# Substitutions in a minibinder against a Tannerella TlpA family protein

The target is a TlpA family protein disulfide reductase from Tannerella.

Target sequence: MHGQDNSALLKVGTQAPAFTLTSIEGETISLSDFKGRYVLIDFWASWCHDCRKASPEMVALFAKYGKENITFLGVSFDDKRENWENAVKHDQLTWTHVSELKKWKETTISGQYGIRWIPTVYLIDPDGRVAYADINGRGLEKKLHEIFGRR

Starting binder sequence: QLSPEELRNYLNFMRGKLEEYREEYKEHLAPYMTEEEQEYFQRLLEELEEGIEEKDEDGVEDAQEAIQKMKSIIYERKEEEEEEREENEEQ

A model of the two together, with the target as the first chain:
Amino acid sequence: MHGQDNSALLKVGTQAPAFTLTSIEGETISLSDFKGRYVLIDFWASWCHDCRKASPEMVALFAKYGKENITFLGVSFDDKRENWENAVKHDQLTWTHVSELKKWKETTISGQYGIRWIPTVYLIDPDGRVAYADINGRGLEKKLHEIFGRR
Amino acid sequence: QLSPEELRNYLNFMRGKLEEYREEYKEHLAPYMTEEEQEYFQRLLEELEEGIEEKDEDGVEDAQEAIQKMKSIIYERKEEEEEEREENEEQ
Repeated sequence: MHGQDNSALLKVGTQAPAFTLTSIEGETISLSDFKGRYVLIDFWASWCHDCRKASPEMVALFAKYGKENITFLGVSFDDKRENWENAVKHDQLTWTHVSELKKWKETTISGQYGIRWIPTVYLIDPDGRVAYADINGRGLEKKLHEIFGRR
Repeated sequence: QLSPEELRNYLNFMRGKLEEYREEYKEHLAPYMTEEEQEYFQRLLEELEEGIEEKDEDGVEDAQEAIQKMKSIIYERKEEEEEEREENEEQ
């Protein structure tokens, strides 16, 4: 309860704010590109110790659920491209990653998603609504298991 | 942006993190810091506390980001020093 009572995060059931960001590869990626799929959005940064400590768990979740009807999307608050790219490679974060390459407070998406702490994870359902949001990804694996674990 | 209730909850959460950072500093970070780094980190803790007391959301966020950056540097240094010690003890 306490960890899911983060004051700025969007409530479950609300429409997730739209965004269009640029990937490491230079592609333009919009949230609407994933309608019909779950989207797991991991807000992080290479300079964030807690984020880097959580990377192995996220890698394990991707190995377990990455082939389901879900897209993993990393949104980084790095403002130096090299640091971002090196962290993605080092931590084996092999899913899609996007960034404004701006400091956290200067990004538009941090305000839209109420990001006051990283790591923070959102799960967006196929209709574009928030299905889960929590700091530090607490309860994320349980939520994914509830959605995909019956197979 | 935050309602008064949301801001109160955020500041209460960050007050808990401040206490965690103080303990973490003493037990895990300070031994691997230079004197200058120790003074800087202590200033960050003071800025975080000040921001919480003044309800300065931007100041709290700035201090938190800087604290996380410093922690990342120090824990990497700690890990490297511990690995070197273990390798030497195996010799």

Every structure and outcome described here comes from computational prediction, and none has been measured.

## Gln68 to Tyr

Problem: What happens when Gln68, in the binder's third helix, becomes Tyr?

Solution: The variant ranks far lower than its parent, the starting design, and is dropped. Gln68 rests on target Trp47 and hydrogen bonds to the target's Asp50 side chain and His49 and Asp50 backbone. Tyr gives up those bonds, reaching instead to target Cys48, Trp104, Trp117 and Ile118, whose backbone it hydrogen bonds. The wider packing apparently cannot replace the amide's polar fit.

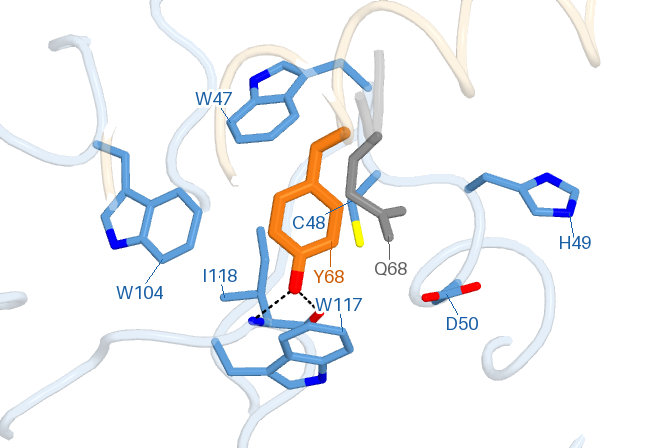
Gln68 to Tyr near target Trp47, His49, Asp50 and Trp117, with the old side chain gray, the new one orange and target residues blue. Here and below, any dashes link polar atoms that lie close in one sampled model; the discussion ignores those that don't recur across predictions.

## Glu65 to Lys and Lys69 to Tyr

Problem: How does the third helix fare with Glu65 changed to Lys and Lys69 to Tyr?

Solution: The calculation strongly disfavors the pair, so the parent stays. Both positions lie against target Trp47 before and after, leaving the drop unexplained by contacts. Lys65 might be repelled by the target's nearby Lys103, but neither substitution is tested alone.

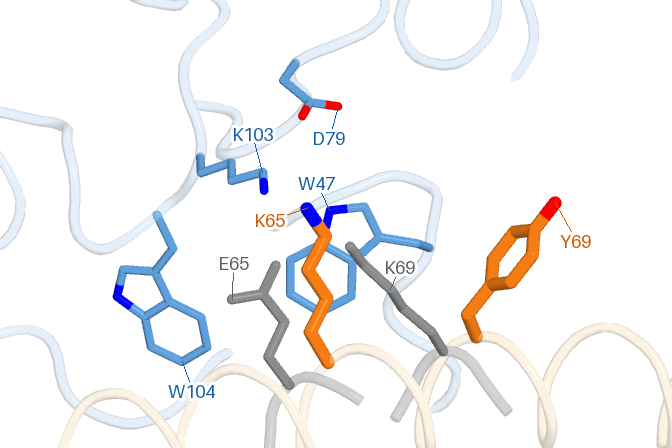
Glu65 to Lys and Lys69 to Tyr, with target Trp47, Lys103 and Trp104.

## Gln1 to Asn

Problem: Does shortening the binder's first residue, Gln1, to Asn matter?

Solution: The ranking is essentially unchanged, and Gln1 stays. It only grazes target Arg116, while Asn makes no lasting contact, so there is probably little to lose at this loop end.

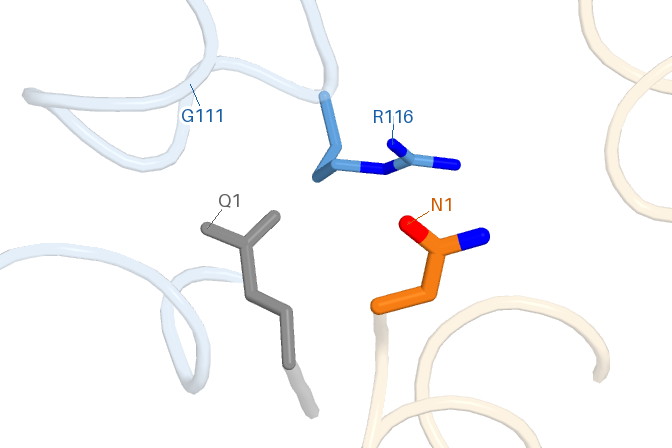
Gln1 to Asn, with target Gly111 and Arg116.

## Asn9 to Gln and Glu61 to Lys

Problem: What follows from changing Asn9 to Gln in the first helix and Glu61 to Lys in the third?

Solution: This variant ranks far worse and is discarded. In the parent, Asn9 brushes target Asp5 and Ser7, and Glu61 forms a salt bridge with target Arg116. The variant cannot be placed reliably on the target, so its contacts are unknown. A positive charge facing Arg116 is a plausible cause, though Gln9 may contribute.

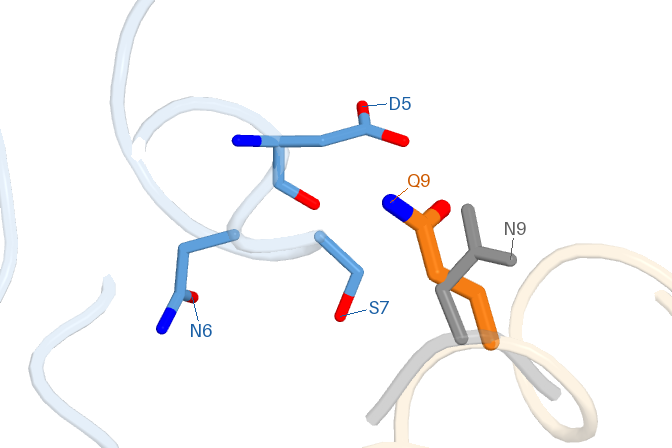
Asn9 to Gln near target Asp5, Asn6 and Ser7, with the variant laid onto the parent's pose.

## Glu6 to Ala and Lys69 to Leu

Problem: Where does a variant with Glu6 changed to Ala, in the first helix, and Lys69 to Leu rank?

Solution: It ranks lower, and neither substitution is kept. Glu6 sits against target Ser7, which the short Ala hardly reaches. Leu69 preserves the packing on target Trp47 and adds a hydrogen bond between their backbones, while binder Leu2 settles on target Arg116. The thinner contact at Ser7 may outweigh these gains, but the two effects cannot be separated.

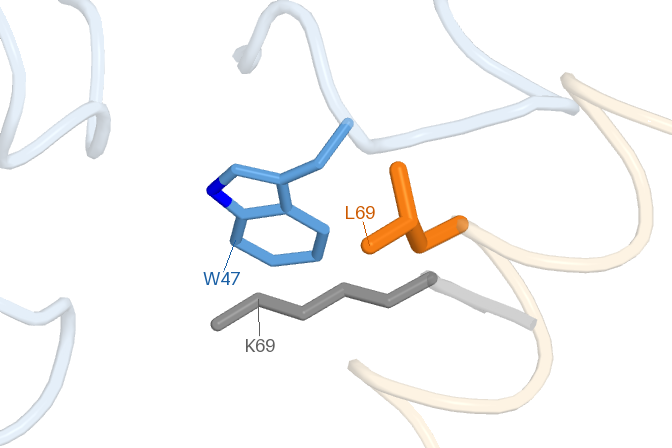
Lys69 to Leu beside target Trp47.

## Ser72 to Val

Problem: What does replacing Ser72 with Val do in the third helix?

Solution: The calculation strongly favors it, and this variant becomes the parent. Ser72 packs only against target His49, whereas Val also reaches target Trp47. A branched, nonpolar side chain probably fits these rings better than a small hydroxyl does. Elsewhere, binder Leu2 gains packing on target Arg116, and binder Gln68 loses its bond to the side chain of target Asp50.

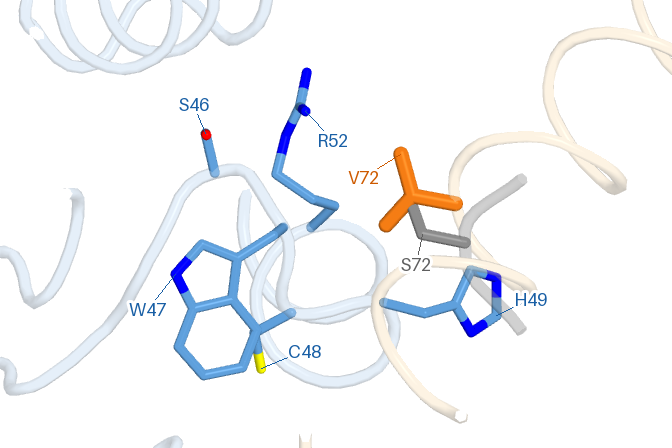
Ser72 to Val, with target Trp47, Cys48 and His49.

## Leu2 to Asn

Problem: With Val72 in place, how does changing Leu2 to Asn in the binder's opening loop compare?

Solution: It ranks about level with the parent, which is retained. Leu2 lies along target Arg116, and Asn hydrogen bonds to that residue instead. Arginine offers both a hydrocarbon stem and a polar tip, so the two contacts may be of similar value.

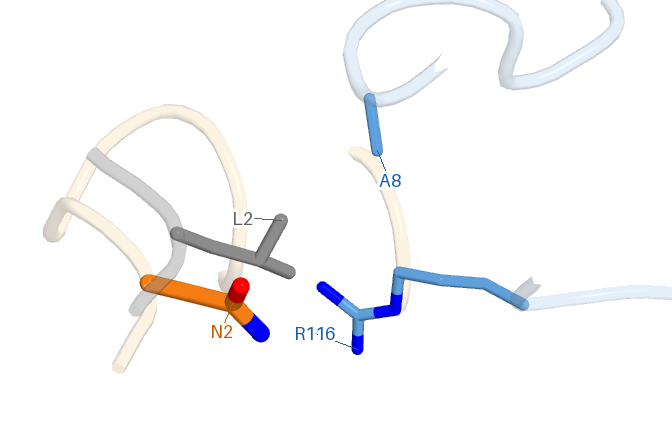
Leu2 to Asn, with target Ala8 and Arg116.

## Leu2 to Glu and Gln68 to His

Problem: Suppose Leu2 becomes Glu and Gln68 becomes His: what is the result?

Solution: The pair ranks far below the parent and is set aside. Glu2 trades packing on target Arg116 for a salt bridge. His68 still touches target Trp47 and packs on Cys48, Asp50 and Trp117, but lacks Gln's hydrogen bonds to the target backbone at His49 and Asp50. Tyr loses those bonds too, making position 68 the likelier cause, although His is not tested alone.

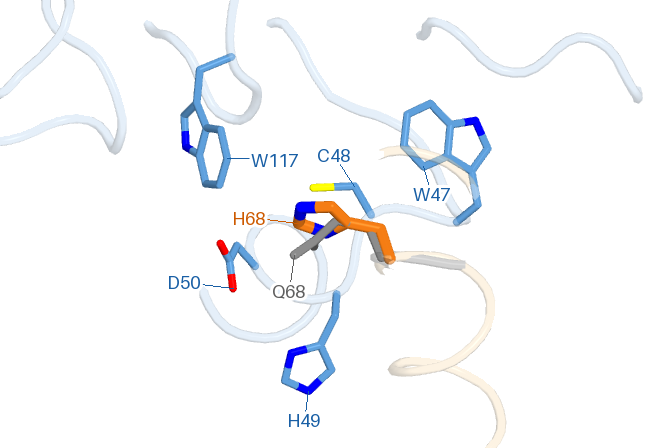
Gln68 to His among target Trp47, Cys48, His49, Asp50 and Trp117.

## Leu2 to Ala and Val72 to Ala

Problem: What if Leu2 and Val72 both become Ala?

Solution: The double substitution is heavily disfavored, leaving the parent in place. Ala2 scarcely reaches target Arg116, and Ala72 keeps target His49 but lets go of Trp47. Both side chains lose nonpolar surface, and this variant alone cannot say which loss matters more.

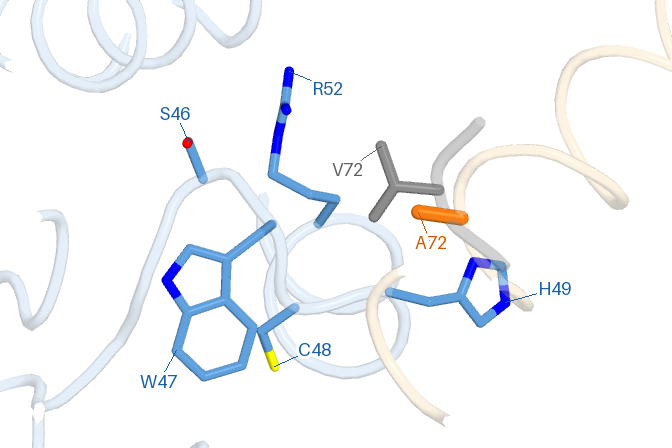
Val72 to Ala, with target Trp47, Cys48 and His49.

## Asp58 to Ser

Problem: How does the calculation treat Asp58 to Ser in the third helix?

Solution: It shows no clear preference, so Asp58 remains. Asp only skims target Lys105, while Ser hydrogen bonds to it and binder Glu61 also packs against it. These additions may simply offset the removal of a negative charge near the lysine.

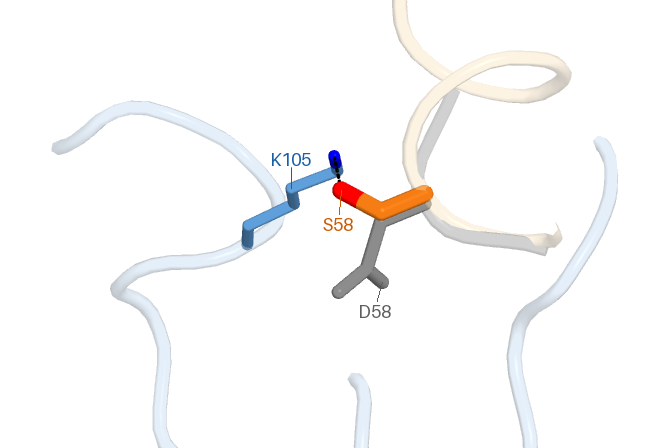
Asp58 to Ser beside target Lys105.

## Phe13 to Gln

Problem: What comes of exchanging Phe13, in the first helix, for Gln?

Solution: The variant ranks worse, and Phe13 is retained. Its ring lies against target Asp5, Trp117 and Ile135. Gln keeps Trp117 and picks up target Gln4 but loses Asp5 and Ile135. Even a new salt bridge from binder Lys17 to target Asp50 does not compensate, suggesting that this patch suits a large hydrophobic group.

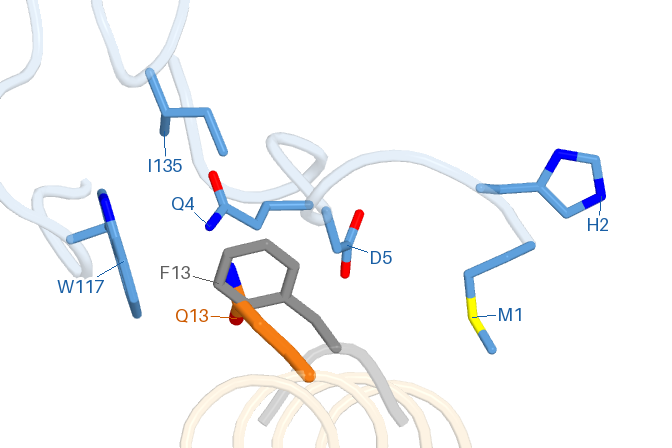
Phe13 to Gln, with target Gln4, Asp5, Trp117 and Ile135.

## Val72 to Ala

Problem: What does Val72 to Ala do when Leu2 is left alone?

Solution: It ranks lower, so Val72 stays. Like the original Ser, Ala touches target His49 but misses Trp47, supporting the inference that Val helps by spanning both rings. The drop is smaller than with Ala at both 2 and 72, so Ala2 probably carries a cost in that pair.

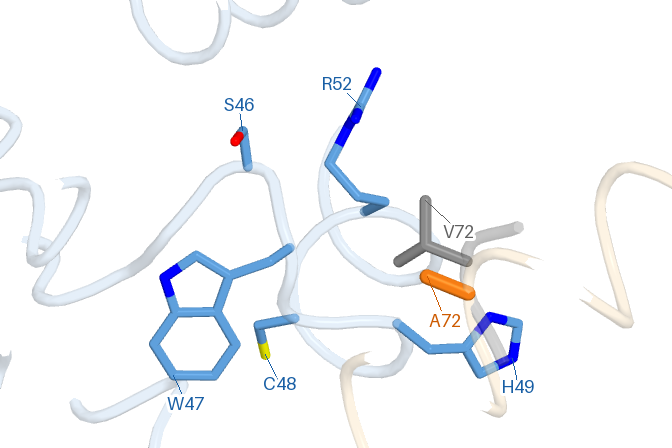
Val72 to Ala as a single substitution, with target Trp47, His49 and Arg52.

## Leu2 to Ile and Lys17 to Trp

Problem: How do Leu2 to Ile and, in the first helix, Lys17 to Trp fare together?

Solution: They are disfavored and are not carried forward. Ile2 packs on target Arg116 as Leu does. Trp17 keeps Lys's contact with target Trp117 and adds packing and a hydrogen bond to target His2. These contacts do not explain the decline, and neither substitution can be singled out.

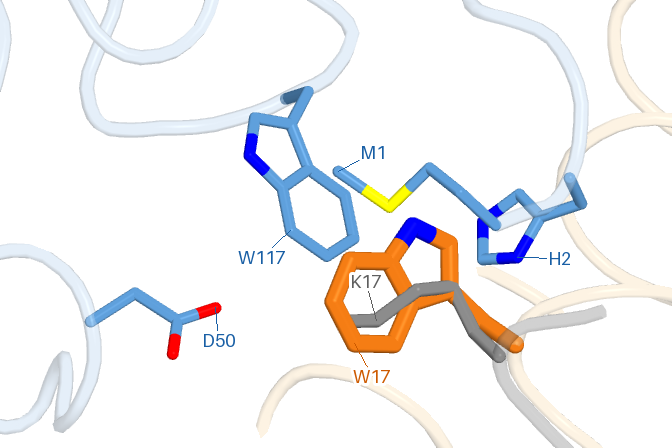
Lys17 to Trp, with target His2, Asp50 and Trp117.

## Glu65 to Gly

Problem: What is the effect of removing a side chain, with Glu65 to Gly?

Solution: The variant ranks worse, and the parent stands. Glu65 lies against target Trp47, which Gly hardly contacts, and the salt bridge from binder Lys71 to target Asp50 also disappears. Lost packing is a likely cause, and glycine's flexibility may also unsettle the helix.

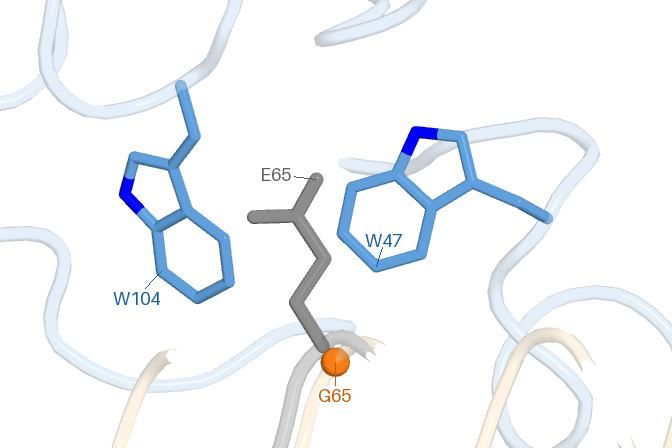
Glu65 to Gly, with target Trp47 and Trp104.

## Glu6 to Gln and Gln64 to Asn

Problem: How does the design respond to Glu6 to Gln together with Gln64 to Asn in the third helix?

Solution: It ranks higher, and both substitutions pass into the new parent. Glu6 has only a glancing contact with target Ser7 and Ala8, whereas Gln packs on Ser7 and hydrogen bonds to its backbone. The shorter Asn64 largely withdraws from target Trp117. The new bond is an appealing explanation, since an amide can donate a hydrogen where a carboxylate cannot, but the credit belongs to the pair.

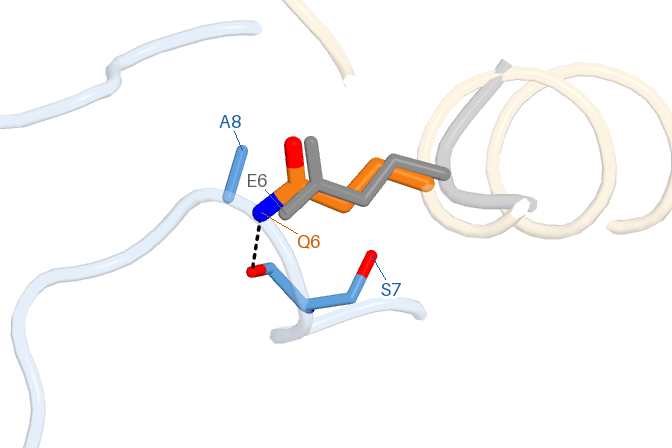
Glu6 to Gln beside target Ser7 and Ala8.

## Glu61 to Met

Problem: What happens when Glu61 becomes Met in this parent?

Solution: Met is favored by the calculation and is carried forward. Glu's salt bridge with target Arg116 gives way to packing on target Trp104, Lys105 and Arg116. The flexible, nonpolar chain probably suits the ring and the hydrocarbon stems of the basic residues. The earlier drop with Lys61 may therefore reflect added positive charge more than a lost salt bridge.

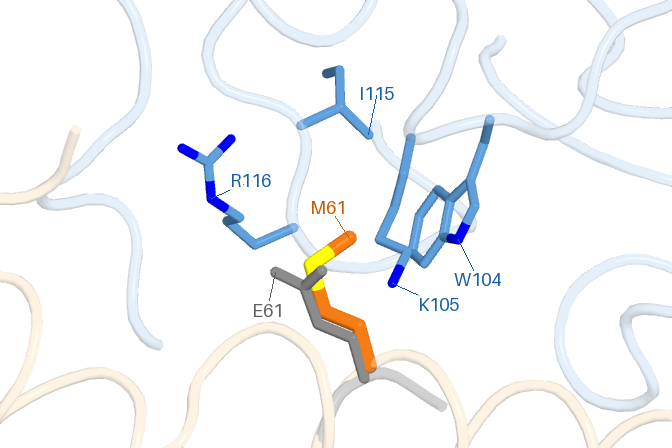
Glu61 to Met among target Trp104, Lys105, Ile115 and Arg116.

## Glu20 to Ala and Lys69 to Glu

Problem: Where do the binder substitutions Glu20 to Ala and Lys69 to Glu leave the design?

Solution: Its rank barely moves, and the parent is kept. Neither residue at position 20 holds a contact with the target. Glu69 retains Lys's packing and backbone hydrogen bond with target Trp47, while removing a positive charge near target Lys103, which now forms a salt bridge with binder Glu65. The seemingly better charge pairing brings no clear gain.

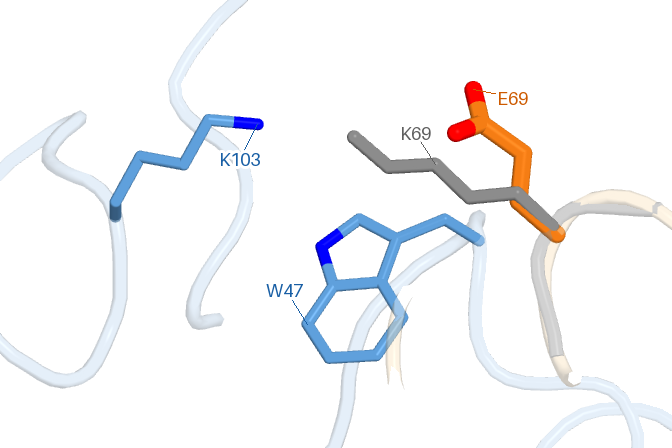
Lys69 to Glu, with target Trp47 and Lys103.

## The resulting design

The best design overall carries Glu6 to Gln, Glu61 to Met, Gln64 to Asn and Ser72 to Val. It ranks far higher than the starting design, and its interface is predicted with confidence.

Final binder sequence: QLSPEQLRNYLNFMRGKLEEYREEYKEHLAPYMTEEEQEYFQRLLEELEEGIEEKDEDGVMDANEAIQKMKVIIYERKEEEEEEREENEEQ

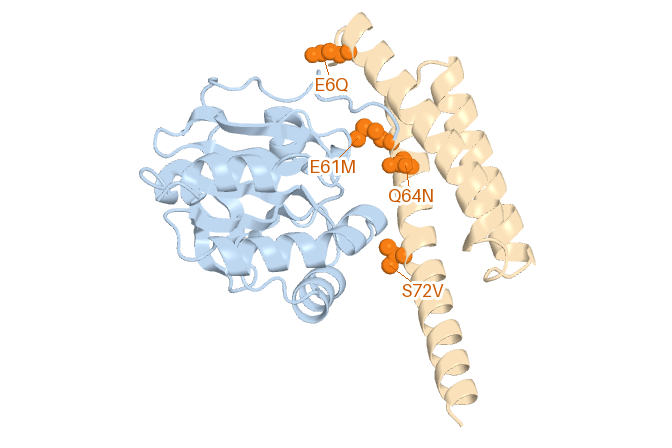
The whole final complex, with the target pale blue, the binder pale orange and the side chains that differ from the start as orange spheres.

## What this target wants from a binder

Along the binder's third helix, the predictions favor close packing around target Trp47 and His49. Val72 spans both rings, Glu65 and Lys69 lie against Trp47, and Lys71 and Tyr75 against His49. Gln appears to suit position 68 because its amide bonds to the target backbone at His49 and Asp50. At 61, nonpolar Met is preferred to Glu against target Trp104, Lys105 and Arg116. Binder Glu57, Asp62 and Lys71 form salt bridges with target Arg116, Lys105 and Asp50, respectively, though their value is not tested directly.

In the first helix, the predictions favor hydrophobic Phe13 against target Trp117 and Ile135, with binder Met14 and Lys17 also covering Trp117 and Tyr10 resting on target Arg116. Gln6, bonded to the backbone of target Ser7, is favored in combination with Asn64.

The calculations argue against Ser or Ala at 72, Gly at 65, Gln at 13 and Tyr at 68. His68, Lys61 and Lys65 also look risky, though each appears only alongside another substitution. Added contacts alone do not guarantee a better predicted binder, especially when they displace hydrogen bonds to the target's backbone.